# Nanobody substitutions against a DUF357 domain-containing protein

## The starting design

The starting design is a nanobody (VHH) of 126 residues, set against a largely helical surface of a DUF357 domain-containing protein. All structures here are computed, and every verdict on binding is a prediction from the modelled interface, not a measurement.

Target sequence: MNQRERIEKDLTMFEERLEKIDLSRASKIVFIAVAMAKQYHSDAKYYLEKKDYFTAFGCINYAHGLLDAHLKIKNKKEKKKKG

Starting nanobody: EVQLVESGGGLVQAGDSLRLSCTASGRSLIIYDVAWFRQAPGKEREFVSVIDQLAGTTDYADSVRGRFSISADSAKNTVYLQMNSLKPEDTAVYYCAVGRDLHPYFRHRLSEYQHWGQGTQVTVSS

Here is the predicted structure of the unmutated complex.
């Protein structure tokens, strides 16, 4: 998988992950994080278009990281309730 | 699967105002870039305006800047285009469309929008 293909896969994965987040009950902090993640996803597409793969990869990794932080916190709370 | 329905078009005179609505069903619009495009007879479909509700940002084509205003009502899952000081050159079918996380560099491109409404006719007589 070349650099463009890897970045395109990560871009698509971000969209799929975002659609699974229920924003109707999200806190203000979650809204802010999602807005930031969406901005970095947008930037990654821009840099991919410009063939700046290093910057594009950095942007999309950061976007996923913002989602990971919220999902990690949510999953930890859910495990506590079941445990 | 999001479905988009435009409304509010009609026949008006130059200088009048109209407000177009784009209401979505199936999914919330809050995660999408929502844009208006228009197509005049014999011309290519062109960008008019876009809103990103989460970021709170908007953009406009130069030909409508200062006259048109885009806004959203998330509770109604609806995006509006307020069109003031209408000119005969604004005569077109107006379409709403959704895209995802569009950098300003891309927002004018038709290919970046995945779902489209069926359009509403706006006719401005002199």

Residues are numbered sequentially along each chain, not by an antibody scheme. The binder's CDR1 lies over target Leu18, Glu19, Leu23 and Phe31, while CDR2 meets target Phe31 and Lys38. CDR3 spans the site from target Glu15 and Glu19 to the stretch between Lys38 and Lys50. This design is the first running best, and each candidate is made from and compared with the running best at that point.

## H103M

Binder His103, in CDR3, rests against target Tyr46, and this candidate replaces it with methionine. The modelled interface deteriorates sharply, and the nanobody can no longer be placed with confidence. A flexible thioether may be a poor stand-in for a compact, polar ring, though without a reliable pose this is only an inference.

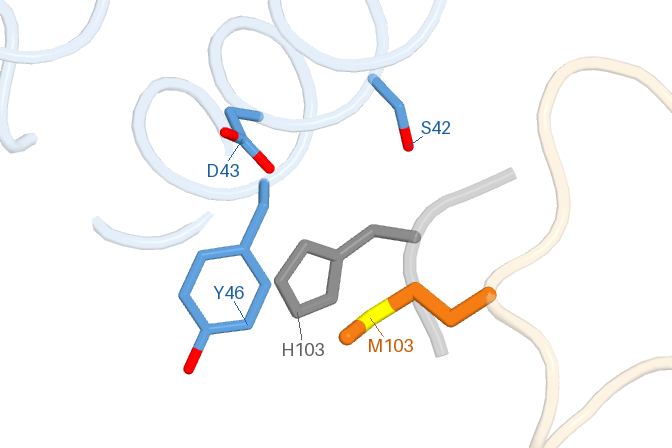
H103M beside target Ser42, Asp43 and Tyr46, with the old side chain in gray, the new one in orange and target residues in blue. These views use one predicted model apiece and draw its polar contacts as dashes; the text counts only contacts that most of the models share.

## D101E

In CDR3, binder Asp101 forms a salt bridge with target Lys38, hydrogen-bonds to His41, touches Ser42 and makes a backbone hydrogen bond to Lys45. Glutamate keeps the charge and adds a methylene. The substitution is predicted to be very harmful, leaving no dependable pose. Charge alone seems insufficient here, and the carboxylate probably needs aspartate's shorter reach.

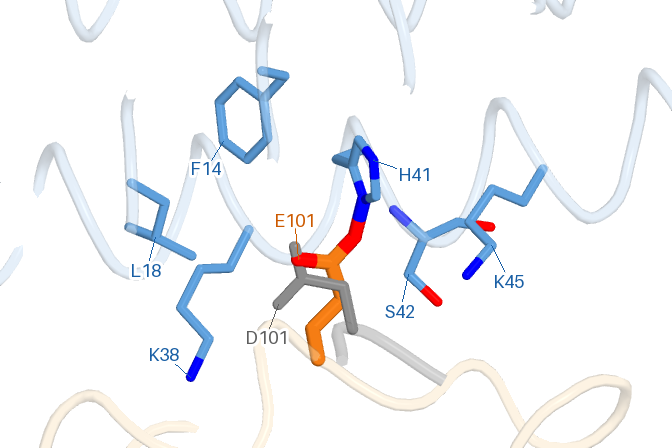
D101E among target Lys38, His41, Ser42 and Lys45.

## I31K

Lysine replaces binder Ile31, a CDR1 residue that lies against target Leu18 and Glu19 and makes a backbone hydrogen bond to Lys38. The candidate comes out far behind in the prediction, with its placement uncertain. Although lysine could in principle pair with target Glu19, it gives up a branched hydrophobic shape that probably suits Leu18.

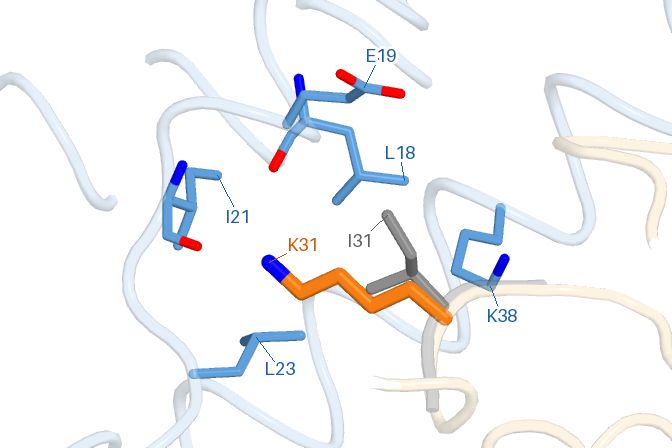
I31K laid onto the earlier design's pose, near target Leu18, Glu19, Leu23 and Lys38.

## Y105F

Binder Tyr105 in CDR3 contacts target Tyr46, Glu49 and Lys50, with a hydrogen bond to Lys50. Phenylalanine removes only its hydroxyl. This is expected to reduce affinity greatly, and no trustworthy pose emerges. Among these polar neighbours, the position may need a side chain that can hydrogen-bond.

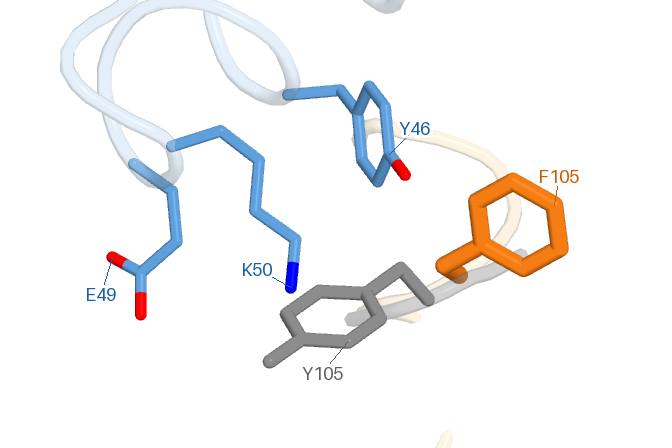
Y105F on the earlier design's pose, with target Tyr46, Glu49 and Lys50.

## H103Y

Tyrosine now takes the place of binder His103, the neighbour of target Tyr46. The prediction puts this candidate far behind and leaves its docking unresolved. Keeping an aromatic ring is not enough, so histidine's small size or its ring nitrogens may matter.

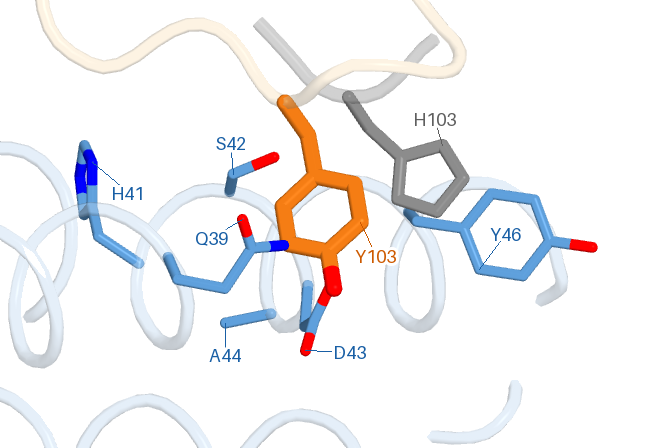
H103Y overlaid on the earlier design's pose, near target Ser42, Asp43 and Tyr46.

## D101Y

This candidate puts tyrosine at binder Asp101, the residue bonded to target Lys38, His41 and Lys45. The modelled interface deteriorates, and the pose is unreliable. A bulky neutral ring cannot keep the salt bridge and probably fits poorly where a short acid sits.

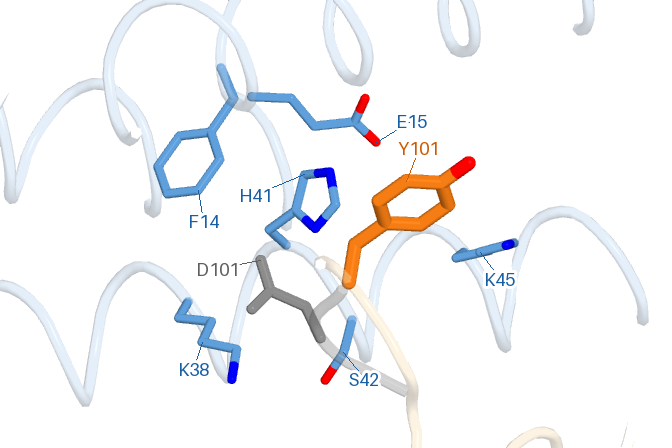
D101Y with target Phe14, Lys38, His41, Ser42 and Lys45.

## I31V

Valine shortens binder Ile31 by one carbon where it meets target Leu18 and Glu19. The substitution is predicted to be strongly harmful, and the nanobody finds no convincing placement. Taken with the lysine result, this suggests that isoleucine's particular shape matters, although the starting contacts do not explain so large an effect.

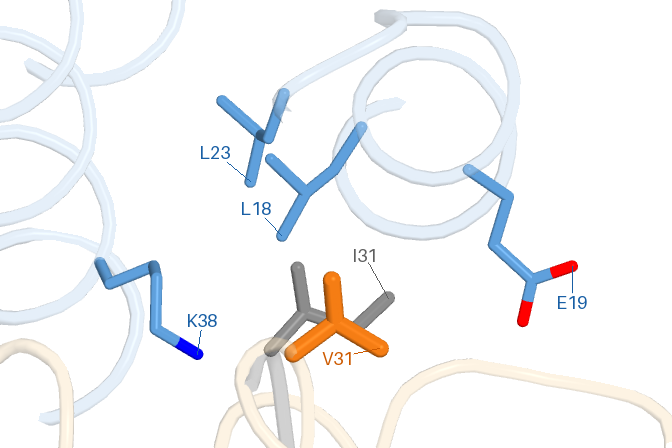
I31V laid onto the earlier design's pose, beside target Leu18, Glu19, Leu23 and Lys38.

## Y32E and L54H

Binder Tyr32 in CDR1, which hydrogen-bonds to target Glu19, becomes glutamate. Binder Leu54 in CDR2, which leans on target Phe31 and Lys38, becomes histidine. Together they are expected to reduce affinity severely, and the pose is in doubt. An acid facing target Glu19 and a polar ring beside Phe31 are both plausible causes, but this candidate cannot separate them.

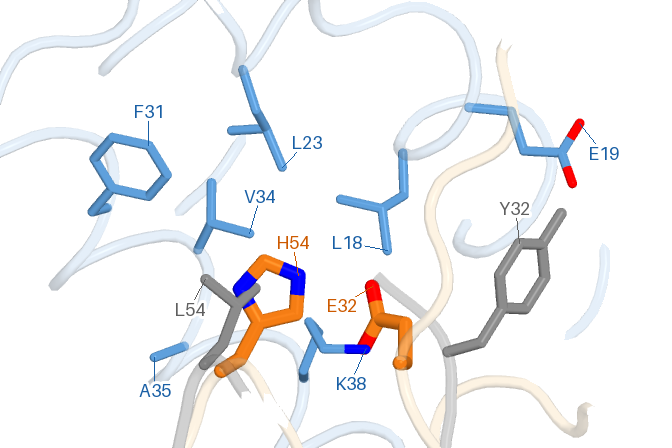
L54H and Y32E on the earlier design's pose, with target Glu19, Phe31, Val34 and Lys38.

## R27P

In CDR1, binder Arg27 lies along target Glu19 and forms a salt bridge with it. With proline in its place, the modelled interface deteriorates badly and has no settled arrangement. Proline removes the charge and hydrogen-bond donors, and it may also distort the loop.

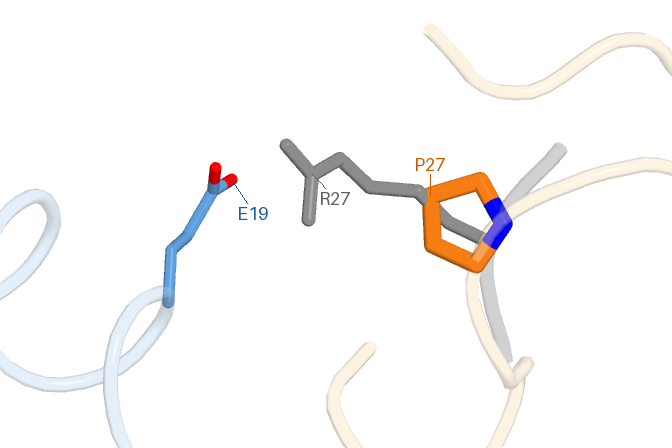
R27P overlaid on the earlier design's pose, near target Glu19.

## R27E

Glutamate reverses the charge of binder Arg27, the salt-bridge partner of target Glu19. This candidate falls far behind in the prediction and cannot be docked reliably. Repulsion between the acids is plausible, but the loss of arginine's long, hydrogen-donating side chain would account for both this result and the proline one.

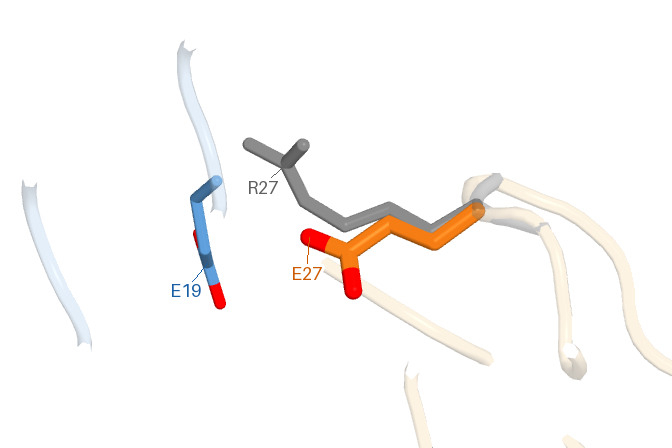
R27E on the earlier design's pose, near target Glu19.

## Y32A and H103F

Alanine replaces binder Tyr32, the hydrogen-bond partner of target Glu19, and phenylalanine replaces binder His103, next to target Tyr46. The pair is predicted to be very harmful, with no credible pose. Either the lost hydroxyl or the lost histidine could be responsible.

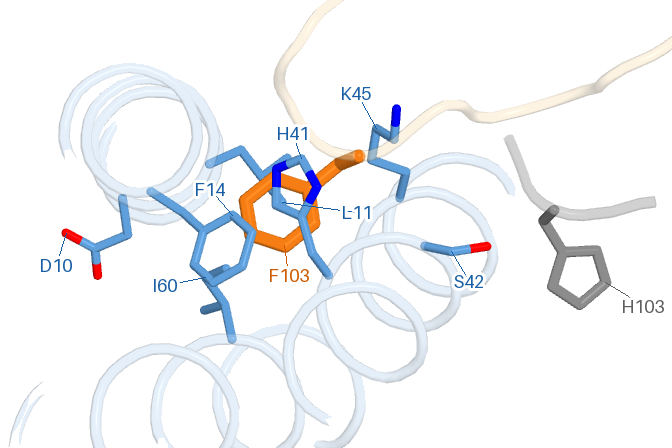
H103F laid onto the earlier design's pose, with target Phe14, His41, Ser42 and Lys45.

## R100Y

Binder Arg100 in CDR3 lies across target Glu15 and Glu19. It forms a salt bridge with Glu19, hydrogen-bonds to the Glu15 backbone and makes a backbone hydrogen bond to Lys45. Tyrosine here is predicted to be harmless but no improvement, so the starting design remains the running best.

The new ring covers target Glu15, Leu18 and Glu19 and hydrogen-bonds to Glu19. Binder Glu112 gains a salt bridge with target Lys45, while binder Asp101 and Tyr105 lose their hydrogen bonds to target Lys45 and Lys50, respectively. The gains and losses seem to cancel, which suggests that position 100 does not require a charge.

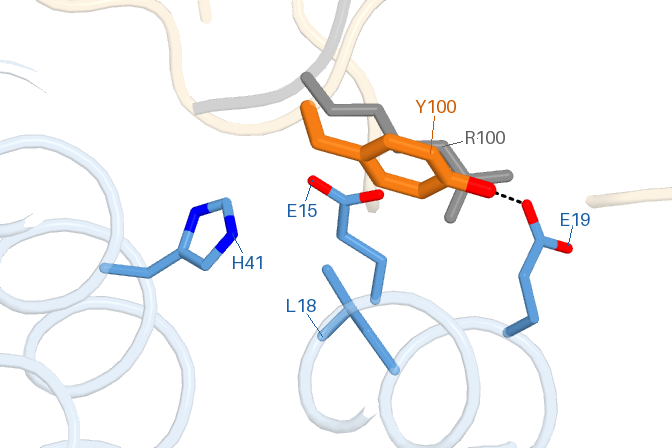
R100Y against target Glu15, Leu18, Glu19 and His41.

## D101H

Histidine replaces binder Asp101 amid its contacts with target Lys38, His41, Ser42 and Lys45. A large loss of affinity is expected, and the placement becomes uncertain. As with glutamate and tyrosine, the replacement is larger than aspartate, consistent with a need for a short acid between these lysines.

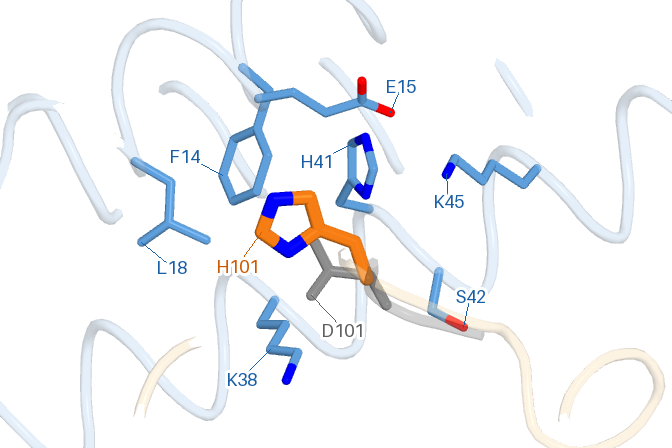
D101H among target Lys38, His41, Ser42 and Lys45.

## I31E and F106E

Glutamate replaces both binder Ile31, which touches target Leu18 and Glu19, and binder Phe106, a CDR3 residue resting on target Lys45, Tyr46 and Glu49. The modelled interface deteriorates drastically and yields no dependable pose. Each substitution trades hydrophobic contact for an acid near a target glutamate, so either or both may be to blame.

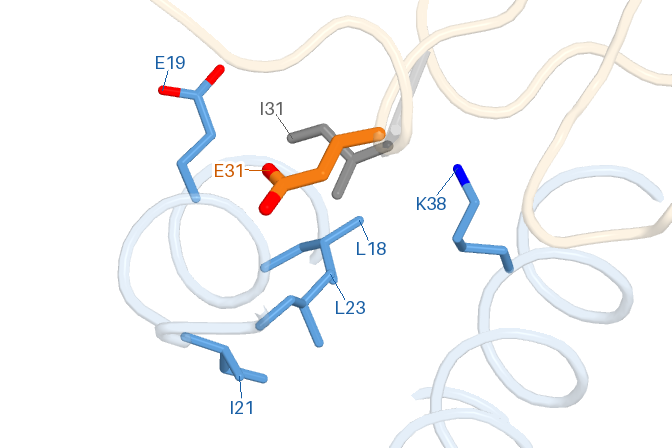
I31E on the earlier design's pose, near target Leu18, Glu19, Leu23 and Lys38.

## L102S

Binder Leu102 in CDR3 only grazes target Ser42 and Lys45, and this candidate changes it to serine. It comes out ahead in the prediction and becomes the running best.

The serine makes no lasting contact with the target, but the surrounding interface shifts. Binder Asp33 in CDR1 and Asp52 in CDR2 gain salt bridges with target Lys38, and binder Arg27 hydrogen-bonds to the backbone of target Glu19. Binder Arg100 loses its close packing with target Glu19 and its backbone bond to Lys45, while binder Asp101 no longer lies against target Lys38. The benefit is probably indirect, with a smaller, polar residue letting the loops settle differently.

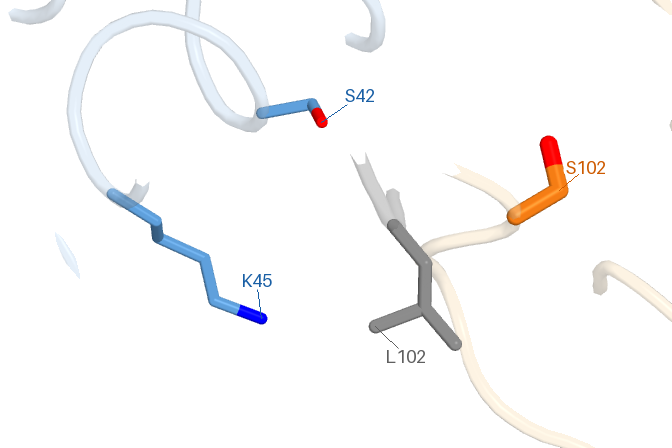
L102S beside target Ser42 and Lys45.

## R100F

In the running best, which carries L102S, binder Arg100 holds a salt bridge with target Glu19. Changing it to phenylalanine is expected to enhance affinity, and the substitution is carried forward.

The ring spreads over target Glu15, Leu18 and Glu19. Binder Ile31 gains contact with target Leu18, and binder His115 hydrogen-bonds to target Glu19. Binder Arg27 loses its salt bridge with that glutamate, and binder His103 and Tyr105 lose packing with target Tyr46 and Glu49, respectively. An aromatic face probably suits the leucine and the glutamates' carbon stems. Tyrosine reaches the same residues with no predicted gain, but it is tried without L102S, so the difference cannot be pinned on its hydroxyl.

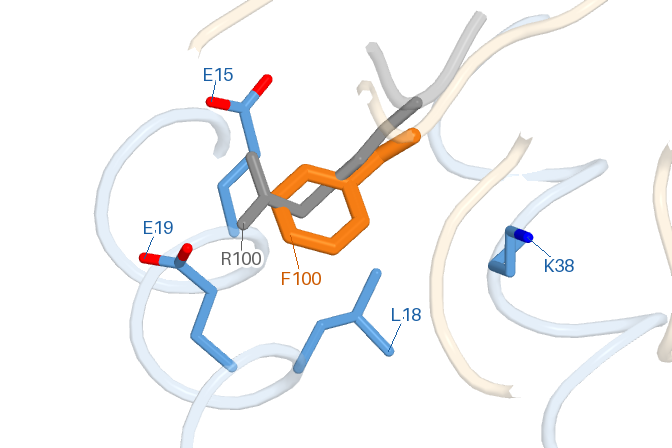
R100F with target Glu15, Leu18, Glu19 and Lys38.

## Y105R and Q114R

Arginine enters at two CDR3 positions. At this stage binder Tyr105 lies against target Tyr46 and hydrogen-bonds to Glu49, while binder Gln114 just brushes target Glu15. The modelled interface improves, and the running best takes on both substitutions.

Binder Arg105 keeps contact with target Tyr46 and forms a salt bridge with Asp43. Binder Arg114 lies along target Glu19 and bridges to both it and Glu15. Elsewhere, binder Arg27 gains a hydrogen bond to the backbone of target Leu18, and binder Asp101 settles against target Lys45. Matching acids at both ends of the site is the likely benefit, though neither arginine can be credited alone. Unlike phenylalanine, arginine also preserves hydrogen bonding at position 105.

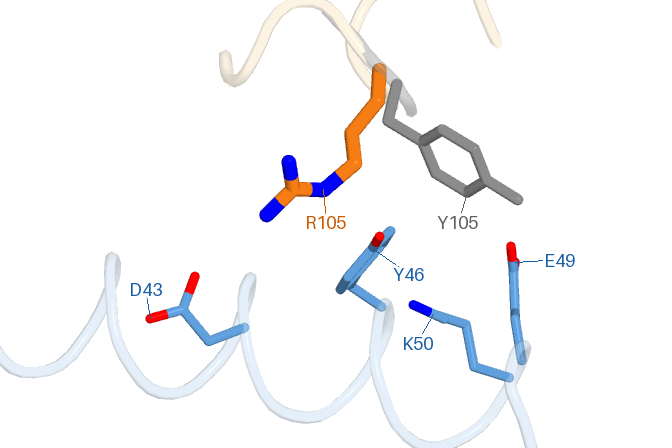
Y105R with target Asp43, Tyr46, Glu49 and Lys50.

## L54I

Binder Leu54 now sits on the hydrophobic patch of target Leu23, Phe31 and Val34. Its isomer isoleucine comes out about level in the prediction, and the running best keeps leucine.

Isoleucine touches the same patch and adds target Ala35. However, binder Arg27 and Ile31 lose backbone hydrogen bonds involving target Leu18 and Lys38, respectively. The patch seems to accept either branched shape, with the extra contact perhaps offset by these losses.

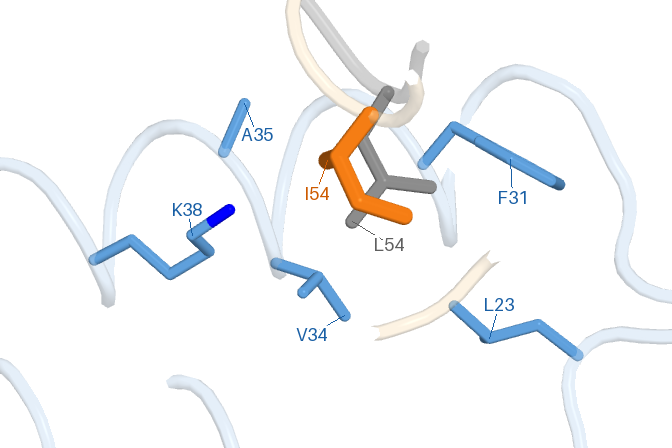
L54I against target Leu23, Phe31, Val34, Ala35 and Lys38.

## D33G

Glycine removes the side chain of binder Asp33, which forms a salt bridge with target Lys38. The substitution is predicted to be harmful and is not kept.

The glycine makes only glancing contact with target Lys38. Binder Arg27 loses its bond to the backbone of target Leu18, and binder Arg114 no longer lies along target Glu19. Binder Ile31 gains contact with that glutamate, and binder Glu112 is relieved of a like-charge approach to target Glu15. The lost salt bridge, perhaps with a looser CDR1, probably outweighs these gains.

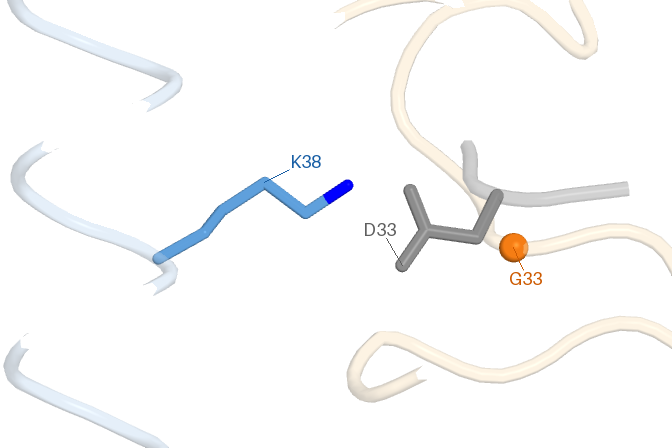
D33G next to target Lys38.

## The overall best design

The overall best carries L102S, R100F, Y105R and Q114R, all in CDR3. It comes out far ahead of the starting design in the prediction, and its interface is modelled with confidence.

Final nanobody: EVQLVESGGGLVQAGDSLRLSCTASGRSLIIYDVAWFRQAPGKEREFVSVIDQLAGTTDYADSVRGRFSISADSAKNTVYLQMNSLKPEDTAVYYCAVGFDSHPRFRHRLSEYRHWGQGTQVTVSS

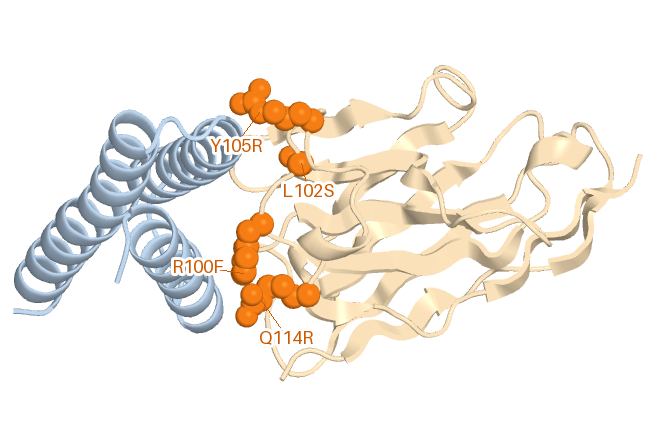
The whole final complex, with the target in pale blue, the binder in pale orange and side chains that differ from the start as orange spheres.

## What this target wants from a binder

The predictions favor hydrophobic contact flanked by matched charges. Target Leu18, Leu23, Phe31 and Val34 are covered by binder Ile30, Ile31, Leu54 and Phe100. Position 31 fares best as isoleucine, 54 accepts leucine or isoleucine, and 100 suits phenylalanine in a design with serine at 102. Binder Phe106 adds an aromatic face against target Lys45 and Tyr46.

Around target Glu15 and Glu19, the predictions favor hydrogen-bond donors and positive charge, supplied by binder Arg27, Tyr32, Arg114 and His115. Binder Arg105 and Arg109 meet target Asp43 and Glu49. The target's lysines call for acids: binder Asp33 and Asp52 at Lys38, and binder Asp101 and Glu112 at Lys45. Several of these pairings, including those of binder positions 52, 109, 112 and 115, are seen in the model but never tested by substitution.

The predictions argue against enlarging binder Asp101, removing Asp33, replacing Arg27 or His103, shortening or charging Ile31, and leaving position 105 without a polar group. New acids near target Glu19 also fare poorly. Most of these warnings come from the starting design, where even conservative substitutions can cost the modelled pose, so they may partly reflect the fragility of that interface.